# Designing a nanobody against an ArsR/SmtB family transcription factor

The target was an ArsR/SmtB family transcription factor from Actinomycetes.

Target sequence: MVRRISIDERAELLPEPPVAELTLTTVLAALADPVRLTLLRVIADAGDGPIDCGDCAAAAPDITRSESTISHHYKVLRDAGITRTHKQGRHRIIEIRRGDVEARFPGLLDAVLAAPGPGA

Starting nanobody, numbered sequentially along the chain: QVQLQESGGGLVQAGGSLRLSCAASGSVSSIYAVDWDRQAPGKQRELVATIYKYTGPSYADSVKGRFTISRDNAKNTVYLQMNSLKPEDTAVYYCNARAWVSPDDTADYWGQGTQVTVSS

Structure prediction before any mutation:
Amino acid sequence: MVRRISIDERAELLPEPPVAELTLTTVLAALADPVRLTLLRVIADAGDGPIDCGDCAAAAPDITRSESTISHHYKVLRDAGITRTHKQGRHRIIEIRRGDVEARFPGLLDAVLAAPGPGA
Amino acid sequence: QVQLQESGGGLVQAGGSLRLSCAASGSVSSIYAVDWDRQAPGKQRELVATIYKYTGPSYADSVKGRFTISRDNAKNTVYLQMNSLKPEDTAVYYCNARAWVSPDDTADYWGQGTQVTVSS
Repeated sequence: MVRRISIDERAELLPEPPVAELTLTTVLAALADPVRLTLLRVIADAGDGPIDCGDCAAAAPDITRSESTISHHYKVLRDAGITRTHKQGRHRIIEIRRGDVEARFPGLLDAVLAAPGPGA
Repeated sequence: QVQLQESGGGLVQAGGSLRLSCAASGSVSSIYAVDWDRQAPGKQRELVATIYKYTGPSYADSVKGRFTISRDNAKNTVYLQMNSLKPEDTAVYYCNARAWVSPDDTADYWGQGTQVTVSS
């Protein structure tokens, strides 16, 4: 079980697009990867976070990639506007921007995460 | 809103089996996890098993290999199959649904509990 954690008021929000700038093609491209789908499913099963990025990666089944590869995947999700990341000391805290994704693309995230296939 | 109804408790001899049911109604599509907890007299409530929406189930060490949590999506029902029961499994068993109440908020919903008594 991945534990939800509190975000300190001093935590640094990493750069992310405002909701009005989310585009369908960028969001779909971010979702088209089995590692990123696995990470998102772990976050969703924790109620969309907030959770520690290290704990998320550790809980993800069958992820054997390096730390730099995982960091890249989190950046892709953040740059697409699907997730939000705070930096809190040496920890990075991630959550799904479900309200924002739903506002722009109703039903998309649920359909993708529930779909059978690789990364399921 | 989510409503839960547990059933399947009772009296059983040590070594026996029971199957608990947790039937969910209401906003069932918003549930992302279902827990079975138990509480014996004079003890703290403890987590027994969890079934998640997207990833595999998890179990407390004390029940691993003896208990199995499963879900029937057509009936919106979560089951706890309890095999090789021991007197120390005697408790009131509660199901708890963890759900989104809005895209950015979550809540817990609890059943009333069902008594399991294991005689020696």

All structures and binding effects here, however plausible, are computed predictions and were never measured.

## CDR2 and the helix around target D45

The T50A/Y54L mutant was predicted to bind far more weakly than the starting design, which served as the reference. Both mutations lay in CDR2. Binder T50 had only grazed target M1, whereas Y54 had packed against the helical target residues R41, A44, D45, L113 and A114, with its backbone hydrogen-bonded to D45. The mutant had no reliable bound model. Leucine may have covered that patch poorly, although T50A could also have contributed.

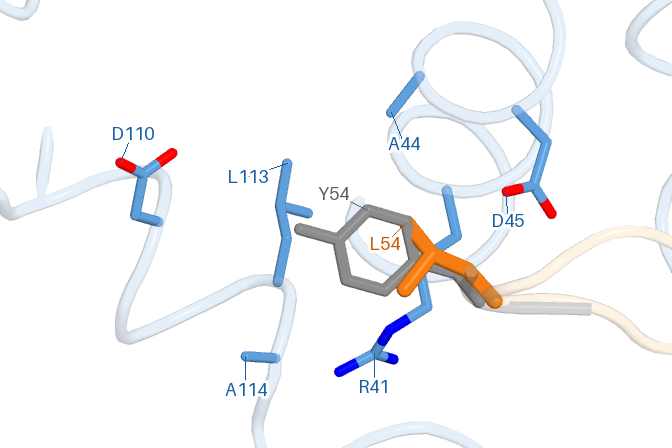
Y54L beside target R41, A44, D45, D110, L113 and A114, with the old side chain in gray, the new one in orange and target residues in blue. Only one of the repeated predictions is pictured each time, with dashes for its possible hydrogen bonds; some don't hold up in repeat predictions, and the text doesn't count them.

For Y52R/P103S, the prediction was much poorer binding than the reference. Y52 in CDR2 had rested against target D45, and P103 in CDR3 against target R98 and G99. An arginine near an aspartate looks attractive, but no convincing complex emerged. The flat ring may have provided support that a flexible, charged chain could not.

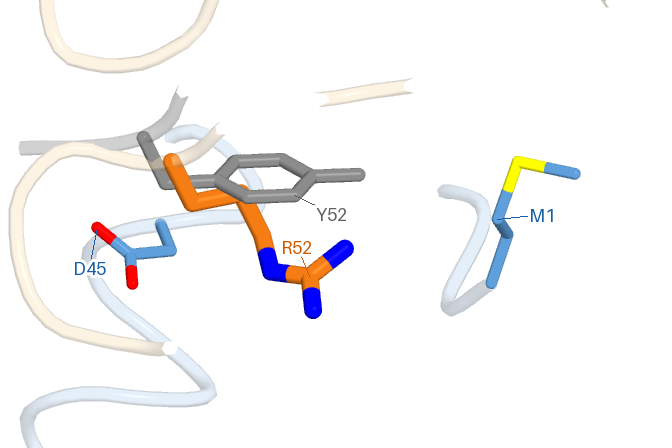
Y52R with target M1 and D45.

The modelled grip of Y32A/Y54F/T106I was far looser than that of the reference. Y32 in CDR1 had lain across target D45, A46 and G47, where the helix gives way to a loop, and T106 in CDR3 had brushed target R4 and G47. The mutant could not be placed with confidence. Alanine removed a whole ring while phenylalanine removed only a hydroxyl, so Y32A was a natural suspect, though none of the three was tested alone.

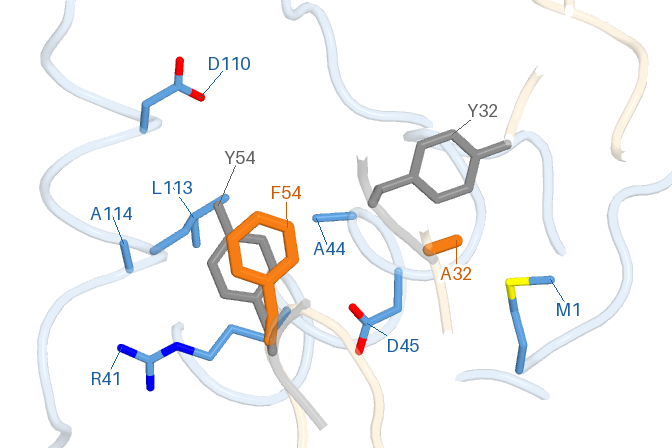
Y54F and Y32A among target M1, R41, A44, D45, D110, L113 and A114.

Y54H/D104Y came out as probably weaker than the reference. Histidine offered a smaller, more polar ring to the patch that included target L113 and A114. Tyrosine added bulk at CDR3 position 104, where aspartate had scarcely reached target R98 and G99. With no dependable structure, the cost could not be assigned to either change.

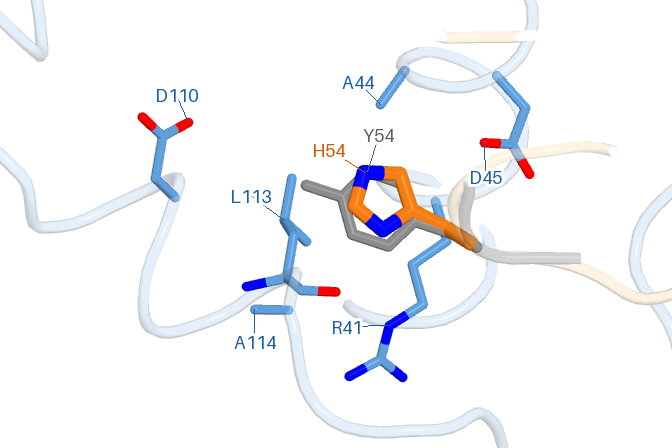
Y54H with target R41, A44, D45, D110, L113 and A114.

Y54K/D104Q was expected to show far weaker binding than the reference, and its position on the target was uncertain. Glutamine removed a charge at the edge of the interface. Lysine replaced a well-packed ring with a positive charge near target R41 and the nonpolar A44 and L113, plausibly a poor match despite the nearby D45.

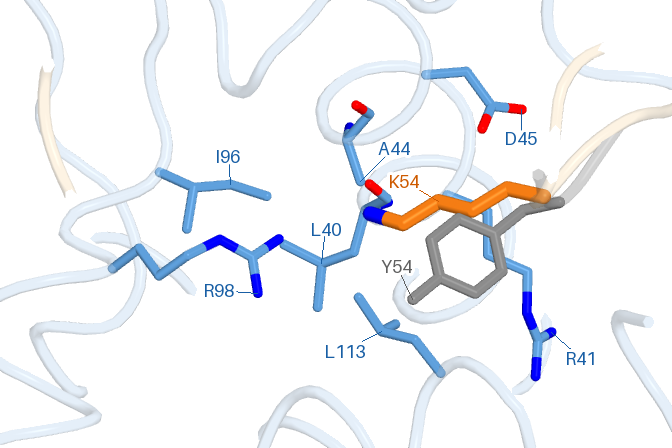
Y54K laid onto the reference pose, with target L40, R41, A44, D45, I96, R98 and L113.

## The CDR1 and CDR3 flanks

With R98K/P103R in CDR3, predicted binding fell far below the reference. The binder's R98 had made only glancing contact with target M1, while P103 had packed against the target's own R98 and G99. No trustworthy pose was found. Arginine at 103 would have brought like charges together, which may explain the loss.

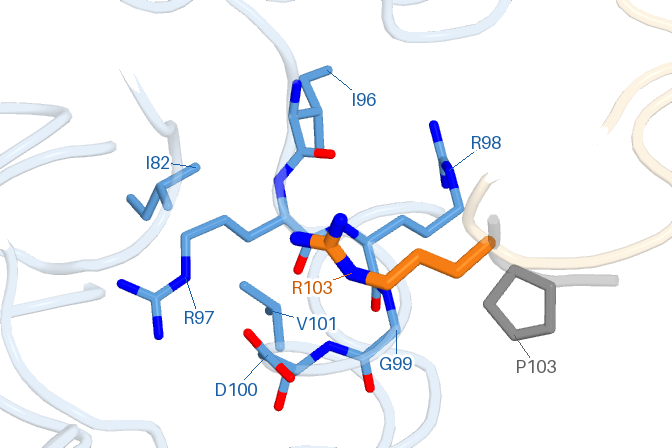
P103R laid onto the reference pose, with target I82, I96, R97, R98, G99, D100 and V101.

Y32W/Y52F/Y54V had a much looser predicted hold than the reference. It altered three binder tyrosines that all touched target D45, enlarging one, removing the hydroxyl of another and cutting the third to a short branch. The bound arrangement was left unresolved. Crowding at 32 and lost coverage at 54 were both reasonable explanations.

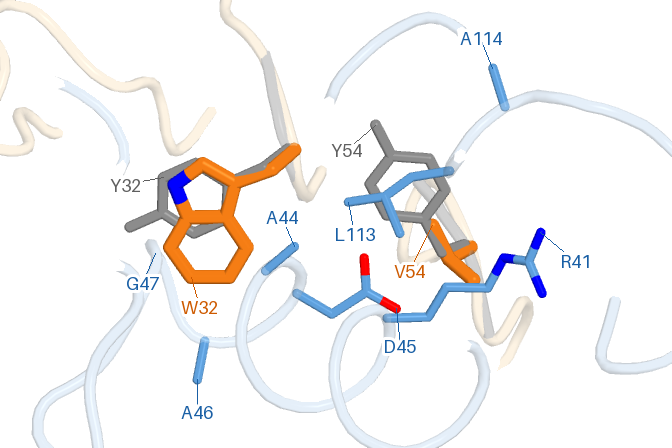
Y54V and Y32W laid onto the reference pose, with target R41, A44, D45, A46, G47, L113 and A114.

D35E/K53G was probably a far weaker binder than the reference. D35 in CDR1 had just reached target M1, and K53 in CDR2 had hydrogen-bonded to target D45 through its backbone. Glycine can make the same bond, so the old contacts did not explain why no credible complex formed. Added loop flexibility or a poorly fitting glutamate may have been responsible.

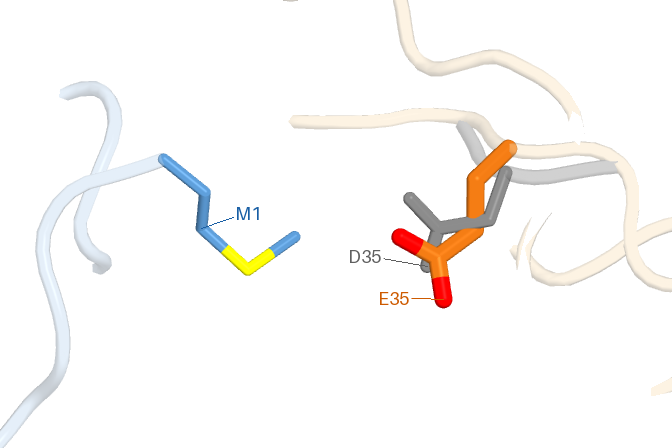
D35E laid onto the reference pose, with target M1.

Y32T/W100A was predicted to bind much less well than the reference and gave no settled pose. Binder Y32 had covered target D45 to G47. W100 in CDR3 had packed on target A44, D48 and R98 and hydrogen-bonded to D48. Removing both rings at once may have left too little surface against the target.

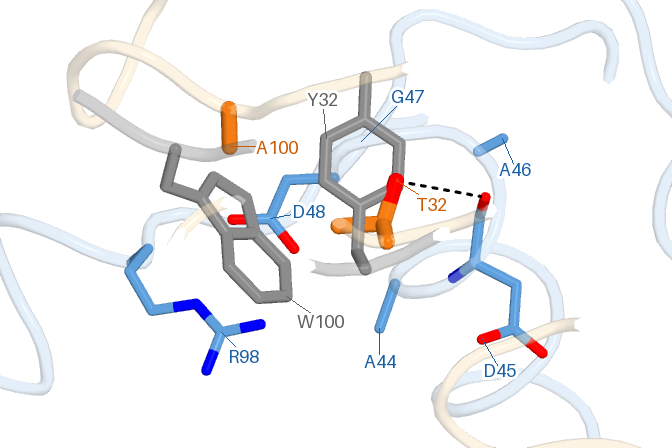
Y32T and W100A with target A44, D45, A46, G47, D48 and R98.

## Around target D110, G47 and D48

For K53R/V101S, the prediction was better binding than the reference. Binder R53 kept the backbone hydrogen bond to target D45 and added a salt bridge to D110, while binder Y54 gained a hydrogen bond to the same aspartate. Position 101 in CDR3 made no lasting contact before or after. Arginine's long reach toward D110 was the visible explanation, although serine could have acted through loop shape. This mutant became the reference.

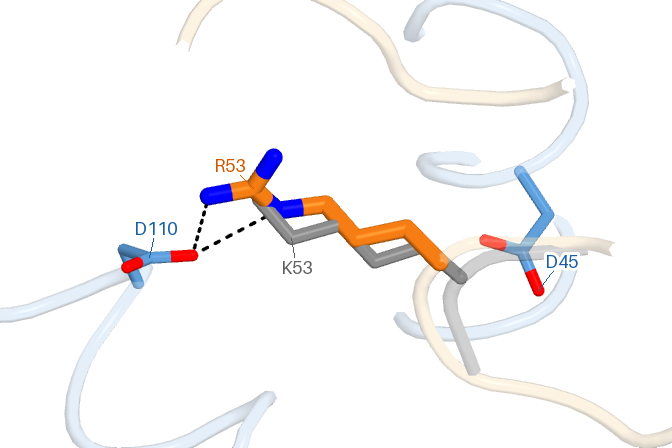
K53R with target D45 and D110.

The computed grip of Y54W/T106H was far looser than that of the new reference. Binder Y54 now had a hydrogen bond to target D110 in addition to its packing, and T106 rested on target G47. Both replacements were bulkier, and tryptophan lacked the hydroxyl. Crowding was possible at either site, but no reliable structure was available to show it.

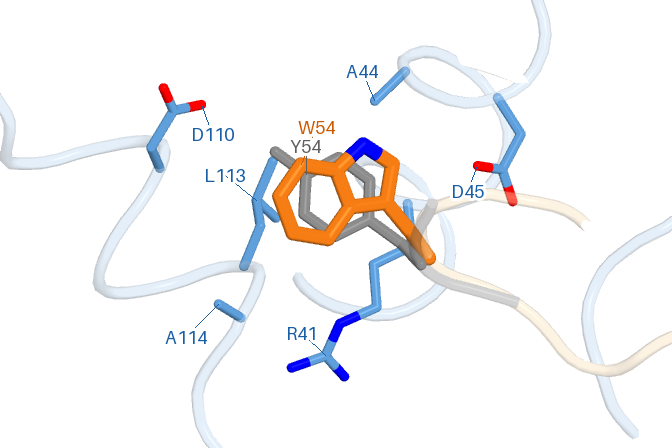
Y54W with target R41, A44, D45, D110, L113 and A114.

Y32F/D105G came out as probably tighter than the reference. Binder F32 packed on target D45, A46 and G47 just as tyrosine had, suggesting that the ring mattered more than the hydroxyl. G105 in CDR3 lightly touched target R4, where aspartate had made no steady contact. Binder W100 also packed against target A44 and gained a hydrogen bond to its backbone. Glycine may have let CDR3 settle differently, and both mutations were carried forward.

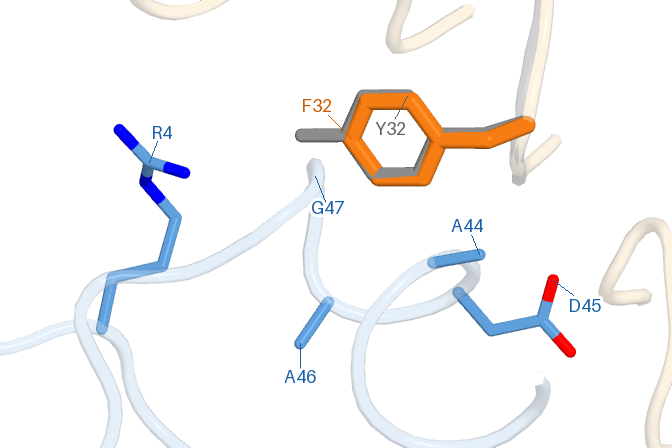
Y32F with target R4, A44, D45, A46 and G47.

T55V/W100G/P103S was expected to bind more strongly than the reference. In CDR2, valine gave up threonine's side-chain hydrogen bond to target D45 but kept the backbone one, and its packing moved from R41 to V42 and D45. G100 lost all of tryptophan's contacts with target A44, G47, D48 and R98. S103 skimmed target R98 and G99, which proline had by then ceased to touch steadily.

Meanwhile, binder S102 gained backbone and side-chain hydrogen bonds to target D48, and framework L47 packed on target M1. The bonds from binder R53 and Y54 to target D110 disappeared, as did the packing of T106 on G47. CDR3 had apparently rearranged so that serine took over at D48. The result also showed that neither losing W100 nor introducing P103S was always harmful. All three mutations entered the reference.

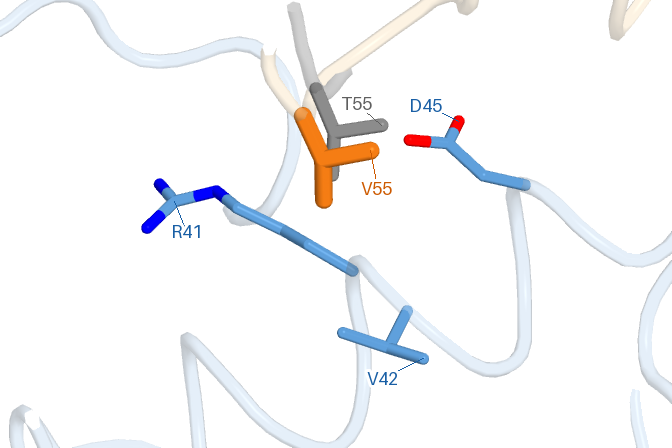
T55V with target R41, V42 and D45.

## The contacts around target D45 and D48

With Y52P/R53A, predicted binding dropped far below the reference, and no confident placement remained. Binder Y52 had packed on target D45, and R53 had bonded to it through the backbone. Proline removed the aromatic ring and restricted the chain, which may have distorted this stretch of CDR2. Alanine's share was unknown.

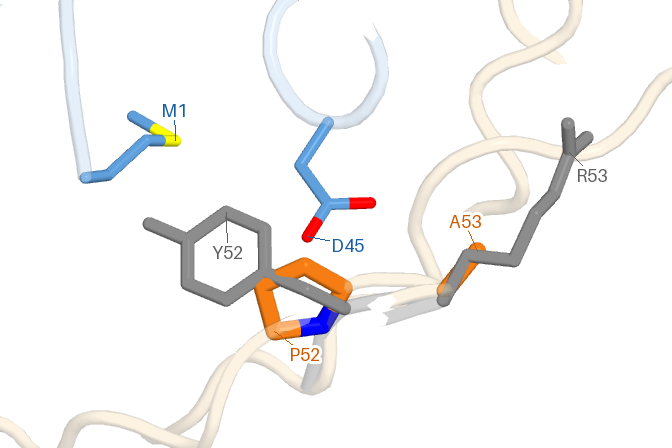
Y52P and R53A with target M1 and D45.

F32I/S101K had a much looser modelled hold than the reference, with no convincing pose. Binder F32 had covered target D45 to G47, and S101 had lightly touched target G47, D48 and R98. Isoleucine is hydrophobic but lacks a flat face, and lysine may have been too long for its site or repelled by target R98.

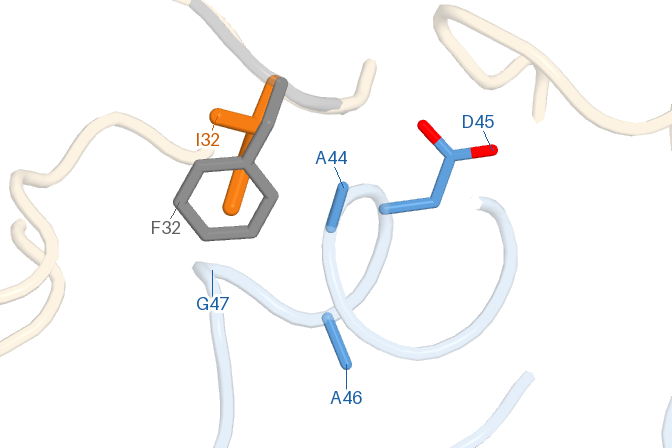
F32I with target A44, D45, A46 and G47.

Y54R/R98S/S102G was probably far weaker than the reference and yielded no dependable complex. Arginine put a charge on the patch that binder Y54 had covered, and serine shortened binder R98, which had packed on target M1. S102 had been bonded to target D48 and to the backbone of target I96 and R98, so glycine removed a well-used hydroxyl. Any of these changes could have been costly.

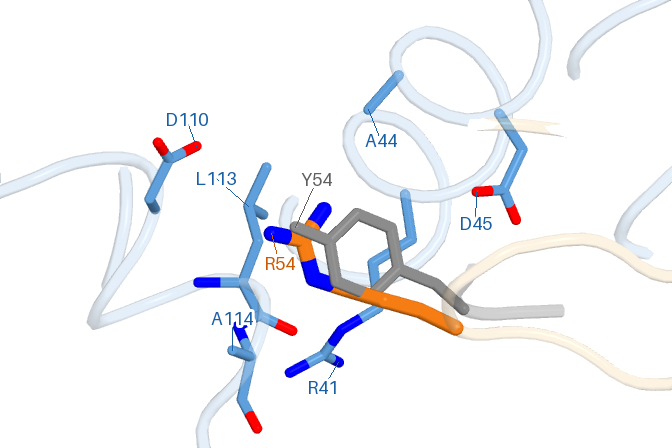
Y54R laid onto the reference pose, with target R41, A44, D45, D110, L113 and A114.

F32Y/R53K/V55T was predicted to bind on par with the reference, which was retained. These mutations restored the starting CDR1 and CDR2. Binder positions 32 and 53 kept their contacts, while T55 regained its side-chain hydrogen bond to target D45 and packed on R41 and V42. Since this mutant differed from the start only in CDR3, that loop likely accounted for most of the predicted improvement.

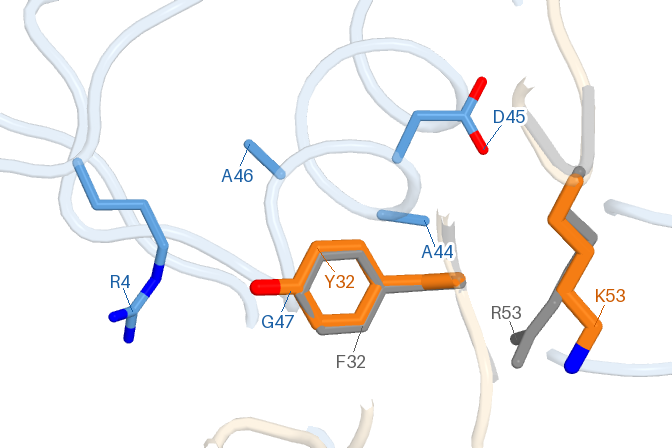
F32Y and R53K with target R4, A44, D45, A46 and G47.

## What the target asks of a binder

The best design carried Y32F/K53R/T55V/W100G/V101S/P103S/D105G. It had a confidently modelled interface and was predicted to bind far better than the start.

Its sequence was: QVQLQESGGGLVQAGGSLRLSCAASGSVSSIFAVDWDRQAPGKQRELVATIYRYVGPSYADSVKGRFTISRDNAKNTVYLQMNSLKPEDTAVYYCNARAGSSSDGTADYWGQGTQVTVSS

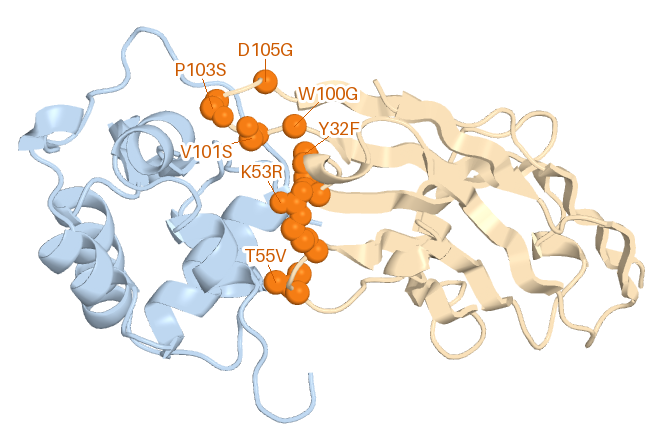
The whole final complex, with the target in pale blue, the binder in pale orange and side chains that differ from the start as orange spheres.

The predictions favored a binder built around target D45, with backbone hydrogen bonds from binder positions 53 to 55 and aromatic rings at 32, 52 and 54. Tyrosine or phenylalanine suited 32, arginine or lysine suited 53, and threonine or valine suited 55. Every mutant that replaced Y52 or Y54 fared worse, although each carried other mutations too. The bonds to target D110 proved dispensable.

In CDR3, the predictions favored small residues, with glycine at 100 and 105 and serine at 101 and 103. These accompanied an arrangement in which binder S102 bonded to target D48 and the backbone of I96 and R98. At the edge, binder T106 bonded to target R4, and binder L47 and R98 packed on target M1. The changes to avoid, with the caution that none was isolated, were nonaromatic or oversized residues at 32, replacement of the CDR2 tyrosines, loss of the S102 hydroxyl, and long positive side chains facing target R98.